The target is a virion structural protein from Enterobacterales.

Target sequence: MSSAPFDINLVVERLRAIDPQPFSQVGTIVEYGKVTDLSGFAMPGAYVLMGPERGTPGNGSRAQVAEAVIGVAISVRNYGQGAEGLTHQVNPLISTVREHLIGWVPNKFCTTGIQWVKGDVLDYDAGTLVWMDVFMVNHVIGGMRCKK

Starting binder sequence: GEEELEELLEELANADPEEEEKIKQIYSKVYIKILAMPGKPEKYFKKLKKILKKKGVDPFELFFYYILNN

Here is the predicted structure of the unmutated complex.
Amino acid sequence: MSSAPFDINLVVERLRAIDPQPFSQVGTIVEYGKVTDLSGFAMPGAYVLMGPERGTPGNGSRAQVAEAVIGVAISVRNYGQGAEGLTHQVNPLISTVREHLIGWVPNKFCTTGIQWVKGDVLDYDAGTLVWMDVFMVNHVIGGMRCKK
Amino acid sequence: GEEELEELLEELANADPEEEEKIKQIYSKVYIKILAMPGKPEKYFKKLKKILKKKGVDPFELFFYYILNN
């Protein structure tokens, strides 16, 4: 049992295993500036981000459930095709990510499968549209055992 | 309207970076209005990105706050 935050690399590996692979790039984003400037990255892309974690109130036992929030940013190139064209381009990608994540139990410390929370447009400019889907997973963390 | 959005963007630009709760609330209002605008939102997403970069605030933290509270 690890008491570290939920390991988002499990999600990256899940998305990298998609066959046929719809994304030209799958990775993580750990810094503010890199995500907001995706113009230099291959597209379509999928980028996994760690959101906040929150503890579920416990009864004082050594095991506690943590709720982890996970973001998946999906980027597509804007070729000037308009809103309808962008929707046709991005919707299959969103669907693919949701199909591979919803209900998937990443490891034995997760008490539930991953759940979708909400999604919306994160960024939209003349060259790029970025959609952010937000998921949640519950996993168990624990305190140190007492020993005599 | 568009005038109200410009006022919110100005308020966000002038907010003290240490006022985290205020920034989160203003961001949520700005974001909602950008999405509700008829036409092309690119101008306002560009302005928003410039403001957040100048402040050194994590845009994903603000977005997660918006998503989890709206």

All structures and effects described here are computed predictions, judged at the binding interface rather than measured.

Trial 1 changes proline 59 to isoleucine and leucine 68 to isoleucine, both in the binder's fourth helix, and ranks about level with the starting design, our reference until a variant beats it. Position 59 trades the target's Tyr32 for Leu122, while position 68 keeps target Pro52 but lets go of Val69. The contacts remain hydrophobic, and neither substitution is kept.

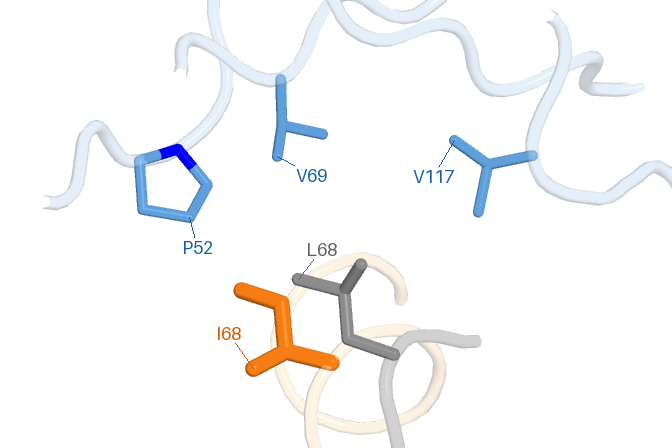
Leucine 68 to isoleucine, with the old side chain in gray, the new one in orange, and target Pro52, Val69 and Val117 in blue. In every panel, a dashed line is a polar contact in that particular model; the discussion ignores those that don't recur across predictions.

In trial 2, glutamate 42 to alanine, in the third helix, leaves predicted binding essentially unchanged. Alanine lies against the target's Tyr124 and Asp125 just as glutamate does, which suggests that the carboxylate adds little. The reference keeps Glu42.

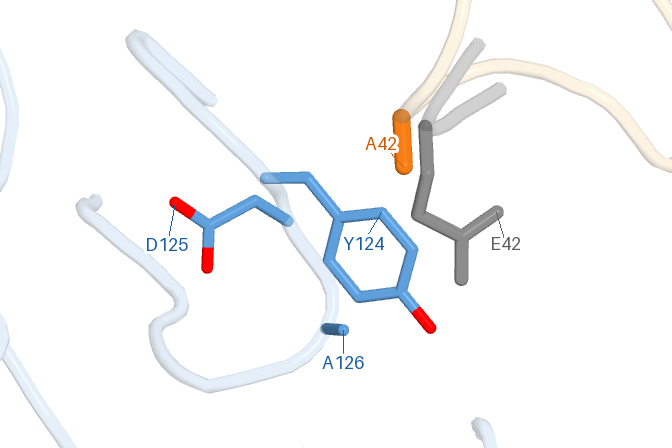
Glutamate 42 to alanine, beside target Tyr124, Asp125 and Ala126.

Trial 3 combines glutamate 42 to glutamine with phenylalanine 63 to valine, and ranks far worse. The binder can no longer be placed reliably, so there are no new contacts to read. In the reference, Phe63 reaches from the fourth helix to Asp120, Leu122 and Met132 on the target's strands. Losing that ring is the likelier cause, although the pair does not separate the effects.

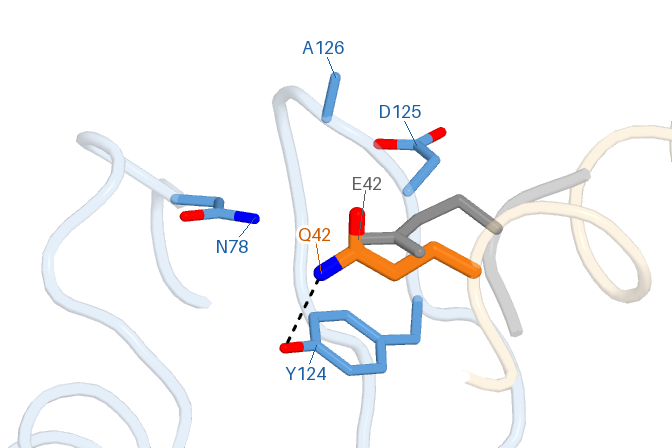
Glutamate 42 to glutamine, with target Asn78, Tyr124, Asp125 and Ala126.

With leucine 52 to arginine and isoleucine 67 to histidine, trial 4 comes out behind in the prediction. Arg52, in the third helix, forms a salt bridge to target Asp123 where leucine has no lasting contact. In the fourth helix, His67 keeps target Lys118 but loses Val134, and elsewhere the binder's Tyr31 comes away from target Asp120. The lost packing may outweigh the new charge pair.

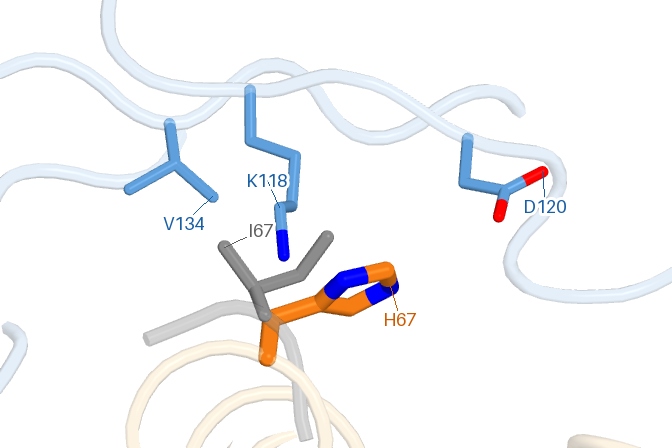
Isoleucine 67 to histidine, near target Lys118, Asp120 and Val134.

Trial 5, valine 57 to leucine, makes no real difference to the ranking. This residue lies in the loop before the fourth helix, and neither side chain settles against the target. The binder's Phe64 picks up target Met132, to no evident advantage.

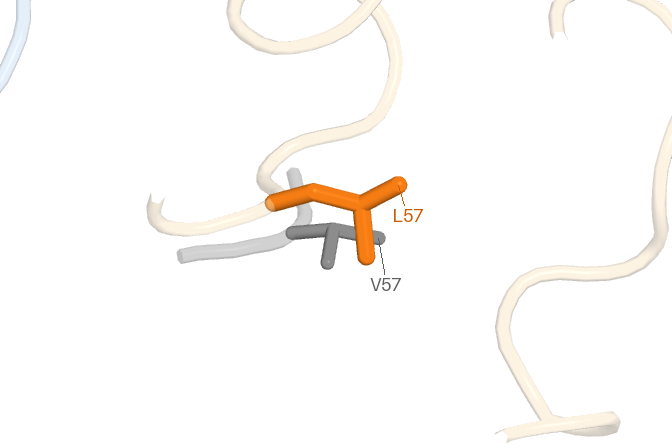
Valine 57 to leucine, with no target residue near enough to draw.

Trial 6 takes phenylalanine 60 to histidine in the fourth helix, and predicted affinity holds steady. Phenylalanine rests on the target's Leu49, Leu122 and Met132, whereas histidine meets Tyr32 instead. Leaving a hydrophobic patch would usually cost something, so perhaps the contact between the rings compensates.

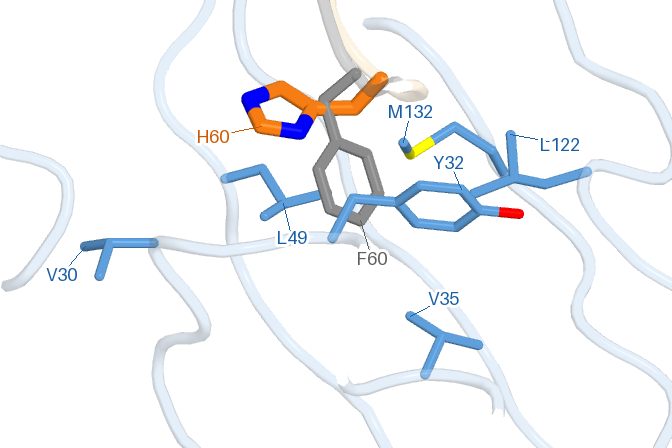
Phenylalanine 60 to histidine, among target Tyr32, Leu49, Leu122 and Met132.

Phenylalanine 63 to asparagine, alone in trial 7, brings a large predicted loss. The modelled complex becomes too uncertain to interpret. A small polar amide is presumably a poor replacement for a ring covering target Leu122 and Met132, and this time the damage belongs to position 63 alone.

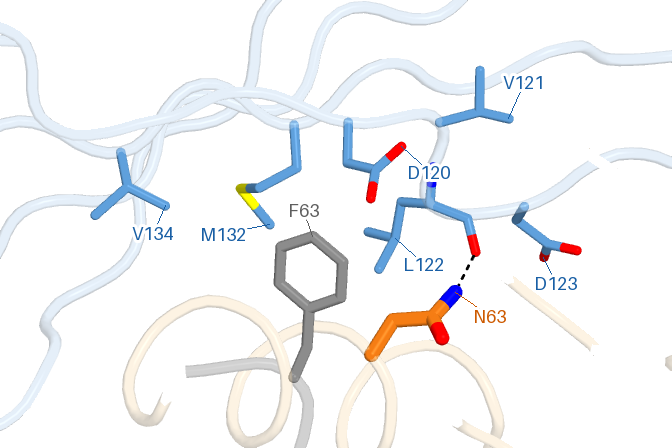
Phenylalanine 63 to asparagine, facing target Asp120, Leu122 and Met132.

In trial 8, proline 59 to tyrosine ranks about the same as the reference. Tyrosine gives up proline's contact with target Tyr32, lies against Leu122 and hydrogen bonds to that residue's backbone. As with isoleucine here, exchanging one partner for another looks like an even trade.

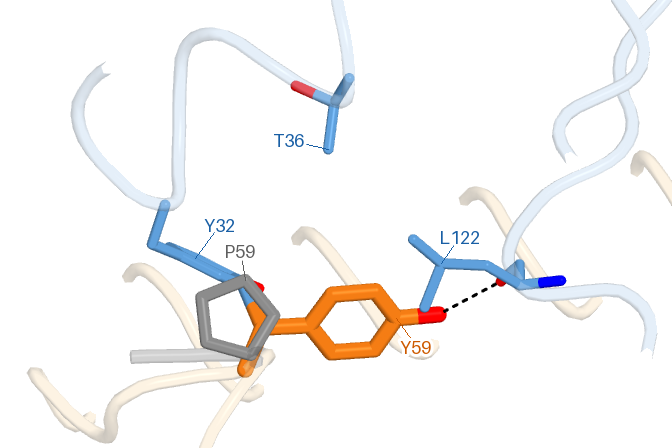
Proline 59 to tyrosine, with target Tyr32, Thr36 and Leu122.

Trial 9 changes lysine 53 to isoleucine in the third helix, with no appreciable effect on predicted binding. Neither residue holds a consistent contact with the target, although the binder's nearby Lys49 now touches target Thr36. The starting design remains the reference.

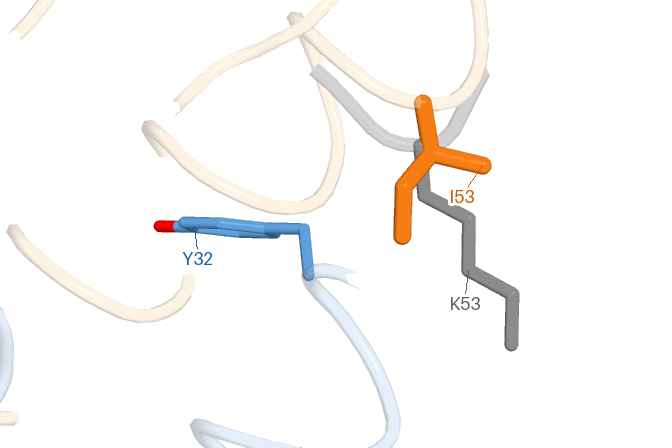
Lysine 53 to isoleucine, with target Tyr32.

Trial 10 turns phenylalanine 60 to glutamate, and predicted affinity decreases. Glutamate retains target Leu49 but loses Leu122 and Met132. Histidine loses those too without penalty, so the trouble is more plausibly a negative charge beside a hydrophobic surface, with no contact to Tyr32 in return.

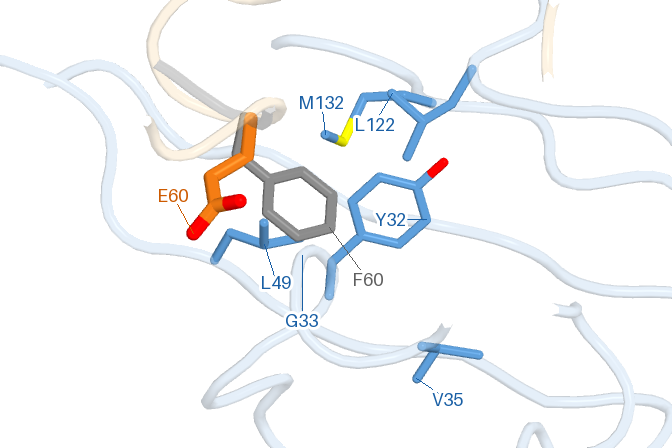
Phenylalanine 60 to glutamate, near target Tyr32, Leu49, Leu122 and Met132.

Trial 11 pairs aspartate 58 to leucine with phenylalanine 64 to alanine, and ranks worse. No dependable binding arrangement emerges. In the reference, Asp58 is a loop residue with no regular partner on the target, while Phe64, in the fourth helix, spreads across target Met50, Gly51, Pro52, Val69, Gly71 and Val134. Glycines leave room on a sheet for a large ring, and alanine probably cannot fill it, though that substitution is not tested alone.

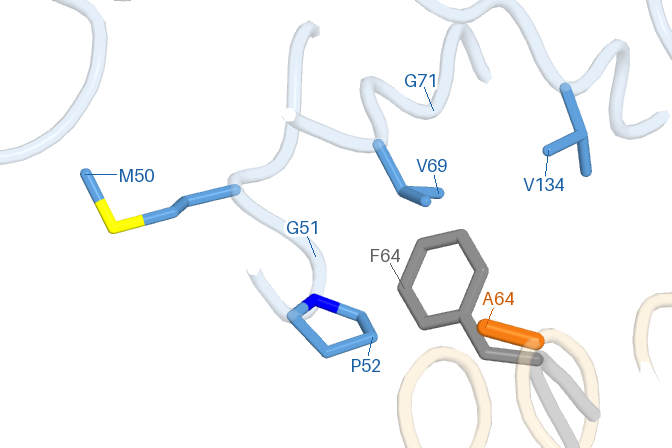
Phenylalanine 64 to alanine, over target Met50, Gly51, Pro52, Val69, Gly71 and Val134.

Trial 12 changes lysine 49 to arginine in the third helix, and predicted binding is stronger. Lysine forms salt bridges with target Asp123 and Asp125; arginine keeps the one to Asp123 and also lies against Leu38 in a target loop. Its longer, flatter side chain may serve both charge pairing and packing. The binder's Lys53 also gains target Thr36, and its Phe64 gains Met132. This variant becomes the reference.

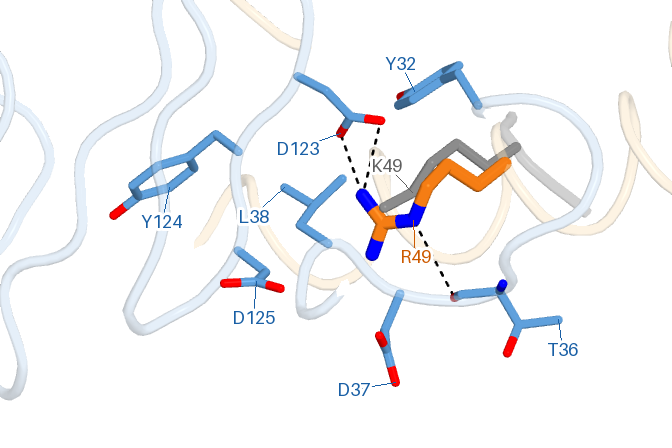
Lysine 49 to arginine, with target Thr36, Leu38, Asp123 and Asp125.

In trial 13, tyrosine 31 to leucine and isoleucine 67 to tryptophan together fall far behind in the prediction, leaving the binder's position unresolved. Tyr31, in the second helix, hydrogen bonds to the backbone of target Val121, which a leucine side chain cannot do. Ile67 fits against target Lys118, Gly119 and Val134, where tryptophan may be too bulky. Either or both could be responsible.

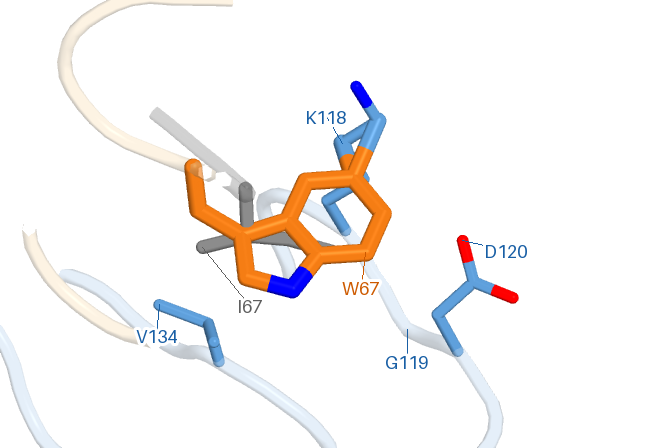
Isoleucine 67 to tryptophan, beside target Lys118, Gly119, Asp120 and Val134.

Trial 14 takes phenylalanine 63 to lysine and asparagine 70 to tryptophan, and predicted affinity decreases sharply. Again the model offers no trustworthy complex. The binder's terminal Asn70 holds target Lys118 through a backbone hydrogen bond, which need not depend on its side chain. Given trial 7, suspicion falls mainly on replacing the ring at 63 with a charge.

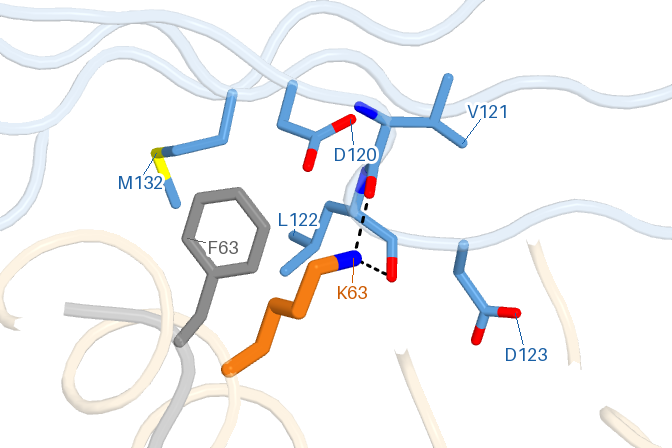
Phenylalanine 63 to lysine, facing target Asp120, Leu122 and Met132.

Lysine 53 to threonine, in trial 15, ranks better and is carried forward with Arg49. Lysine leans on target Thr36, whereas threonine only grazes it, so the contacts do not explain the gain. Isoleucine makes little difference here in the earlier Lys49 background, which cautions against crediting simple removal of the charge.

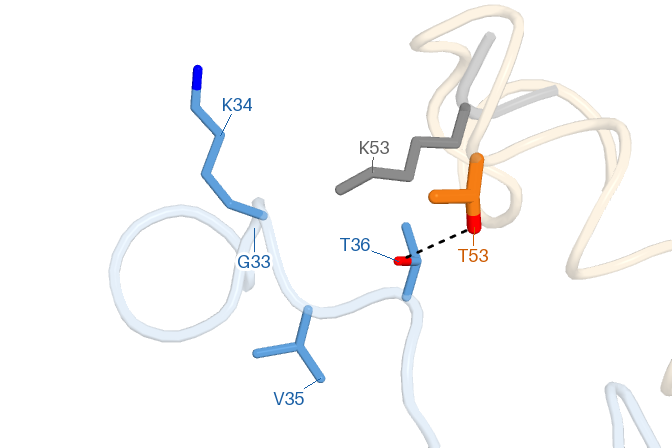
Lysine 53 to threonine, near target Gly33, Lys34, Val35 and Thr36.

Trial 16 combines phenylalanine 60 to leucine with leucine 68 to phenylalanine, and predicted binding is much weaker. In the current reference, Phe60 touches target Ile29, Leu49, Ala73, Leu122 and Met132; leucine keeps only Leu122 and adds Tyr32. Phe68 holds target Val69 but exchanges Pro52 for Val117 and Val134. Despite new contacts at binder Tyr31 and Pro59, Arg49 loses target Leu38 and Phe64 loses target Met50 and Ile70. Moving bulk along the helix seems to reseat the binder less favorably.

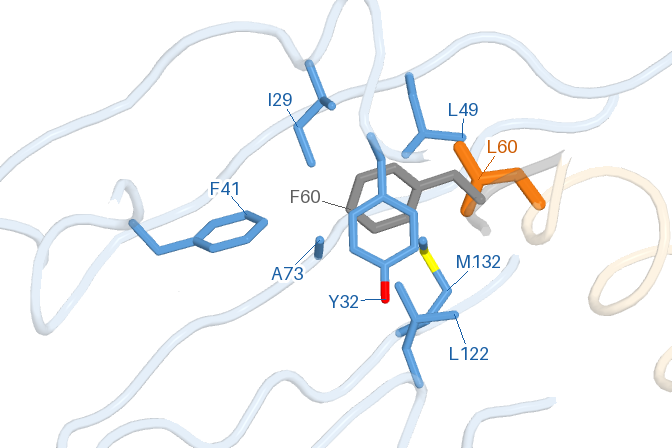
Phenylalanine 60 to leucine, among target Ile29, Tyr32, Leu49, Ala73, Leu122 and Met132.

Trial 17, tyrosine 31 to methionine, comes out ahead in the prediction. The hydrogen bond to the backbone of target Val121 disappears, and methionine merely brushes Val121 and Leu122. Around it, however, binder Leu35 reaches target Val121, Arg49 packs against target Asp123, and Tyr66 hydrogen bonds to target Asp120, while Leu68 slips off target Pro52. A slimmer, flexible side chain may let its neighbors settle more closely. Met31 joins the reference.

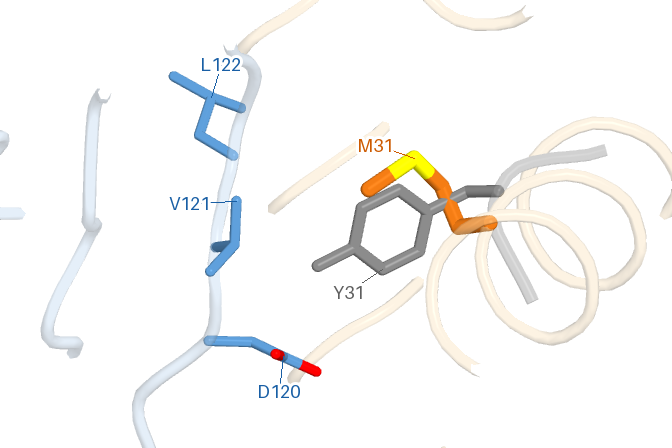
Tyrosine 31 to methionine, beside target Asp120, Val121 and Leu122.

In trial 18, isoleucine 67 to aspartate with leucine 68 to tryptophan gives a large predicted loss. Asp67 abandons isoleucine's site on target Lys118, Gly119, Asp120 and Val134, and Trp68 moves from target Val69 to Lys118 and Asp120. Binder Phe63 gains target Val134, but Tyr66 loses its packing against Asp120 and Asn70 its hydrogen bond to Lys118. The end of the helix appears to shift, perhaps because neither a carboxylate nor a large indole suits the original seat.

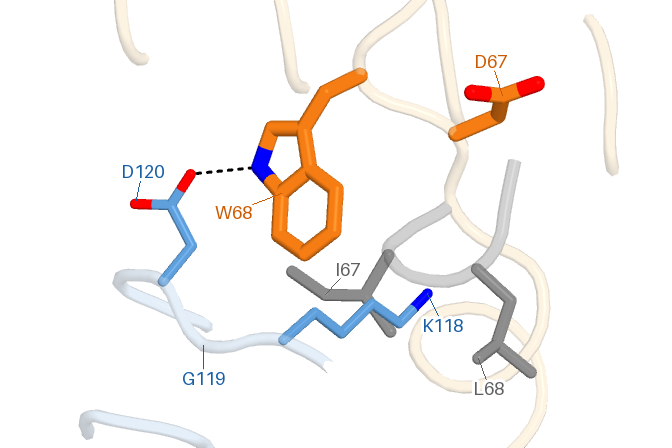
Isoleucine 67 to aspartate and leucine 68 to tryptophan, with the old binder laid onto the new pose near target Lys118, Gly119 and Asp120.

Trial 19 changes proline 41 to methionine and glutamate 42 to alanine, both in the third helix, and predicted affinity increases. Both positions still touch target Tyr124, position 42 leaves Asp125, and binder Phe45 gains target Val121 and Leu122. Nonpolar side chains around Tyr124 may help this helix lie along the strand. Alanine alone has little effect in trial 2, which points toward methionine or the combination, but the background has since changed. Both substitutions are kept.

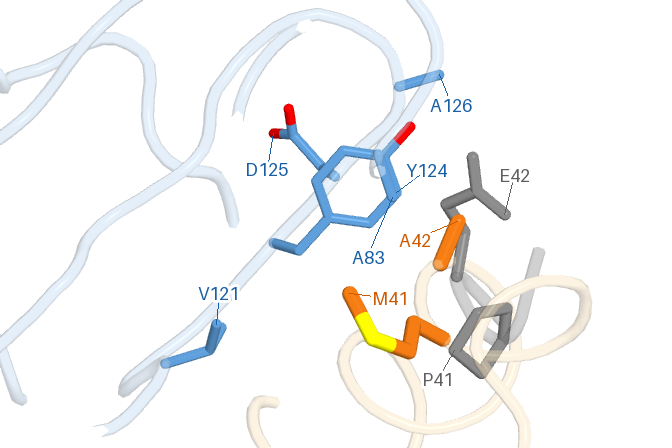
Proline 41 to methionine and glutamate 42 to alanine, near target Ala83, Val121, Tyr124, Asp125 and Ala126.

The variant from trial 19 is the best overall and ranks far better than the start, carrying Met31, Met41, Ala42, Arg49 and Thr53 with a confidently predicted interface.

Final binder sequence: GEEELEELLEELANADPEEEEKIKQIYSKVMIKILAMPGKMAKYFKKLRKILTKKGVDPFELFFYYILNN

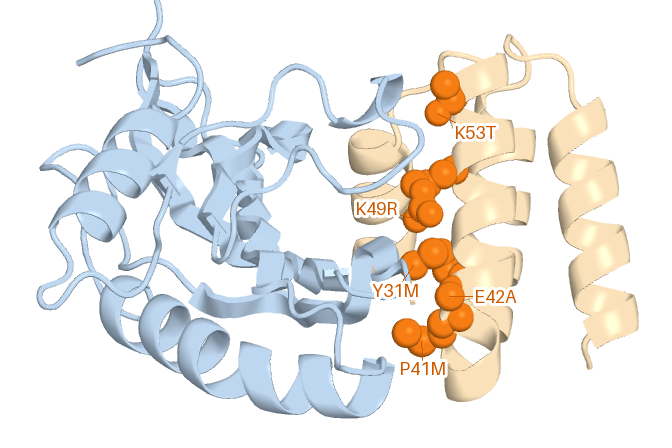
The whole final complex, with the target pale blue, the binder pale orange and the side chains that differ from the start as orange spheres.

Against this target, the predictions favor a hydrophobic fourth helix laid across the exposed strands. The clearest preference is phenylalanine at binder position 63, over target Leu122 and Met132. Phe64 over target Gly51 and Gly71, Ile67 against target Val134, and a medium aliphatic residue at 68 also appear favored, though that evidence comes from paired substitutions. Position 60 accepts phenylalanine or histidine, and position 59 is tolerant.

Along the target's Asp120 to Asp125 strand, the predictions favor the binder's Arg49 paired with Asp123, and Met41, Ala42 and Phe45 gathered around Tyr124. They prefer methionine to tyrosine at 31, with binder Leu35 and Tyr66 engaging the same strand, and threonine at 53 for reasons the contacts leave open. The things to avoid are small or polar replacements at 63, a negative charge at 60 and, less certainly, a shortened side chain at 64, polar residues at 67 and bulky aromatics at 67 or 68. An added salt bridge or hydrogen bond does not by itself promise stronger predicted binding when existing packing is given up.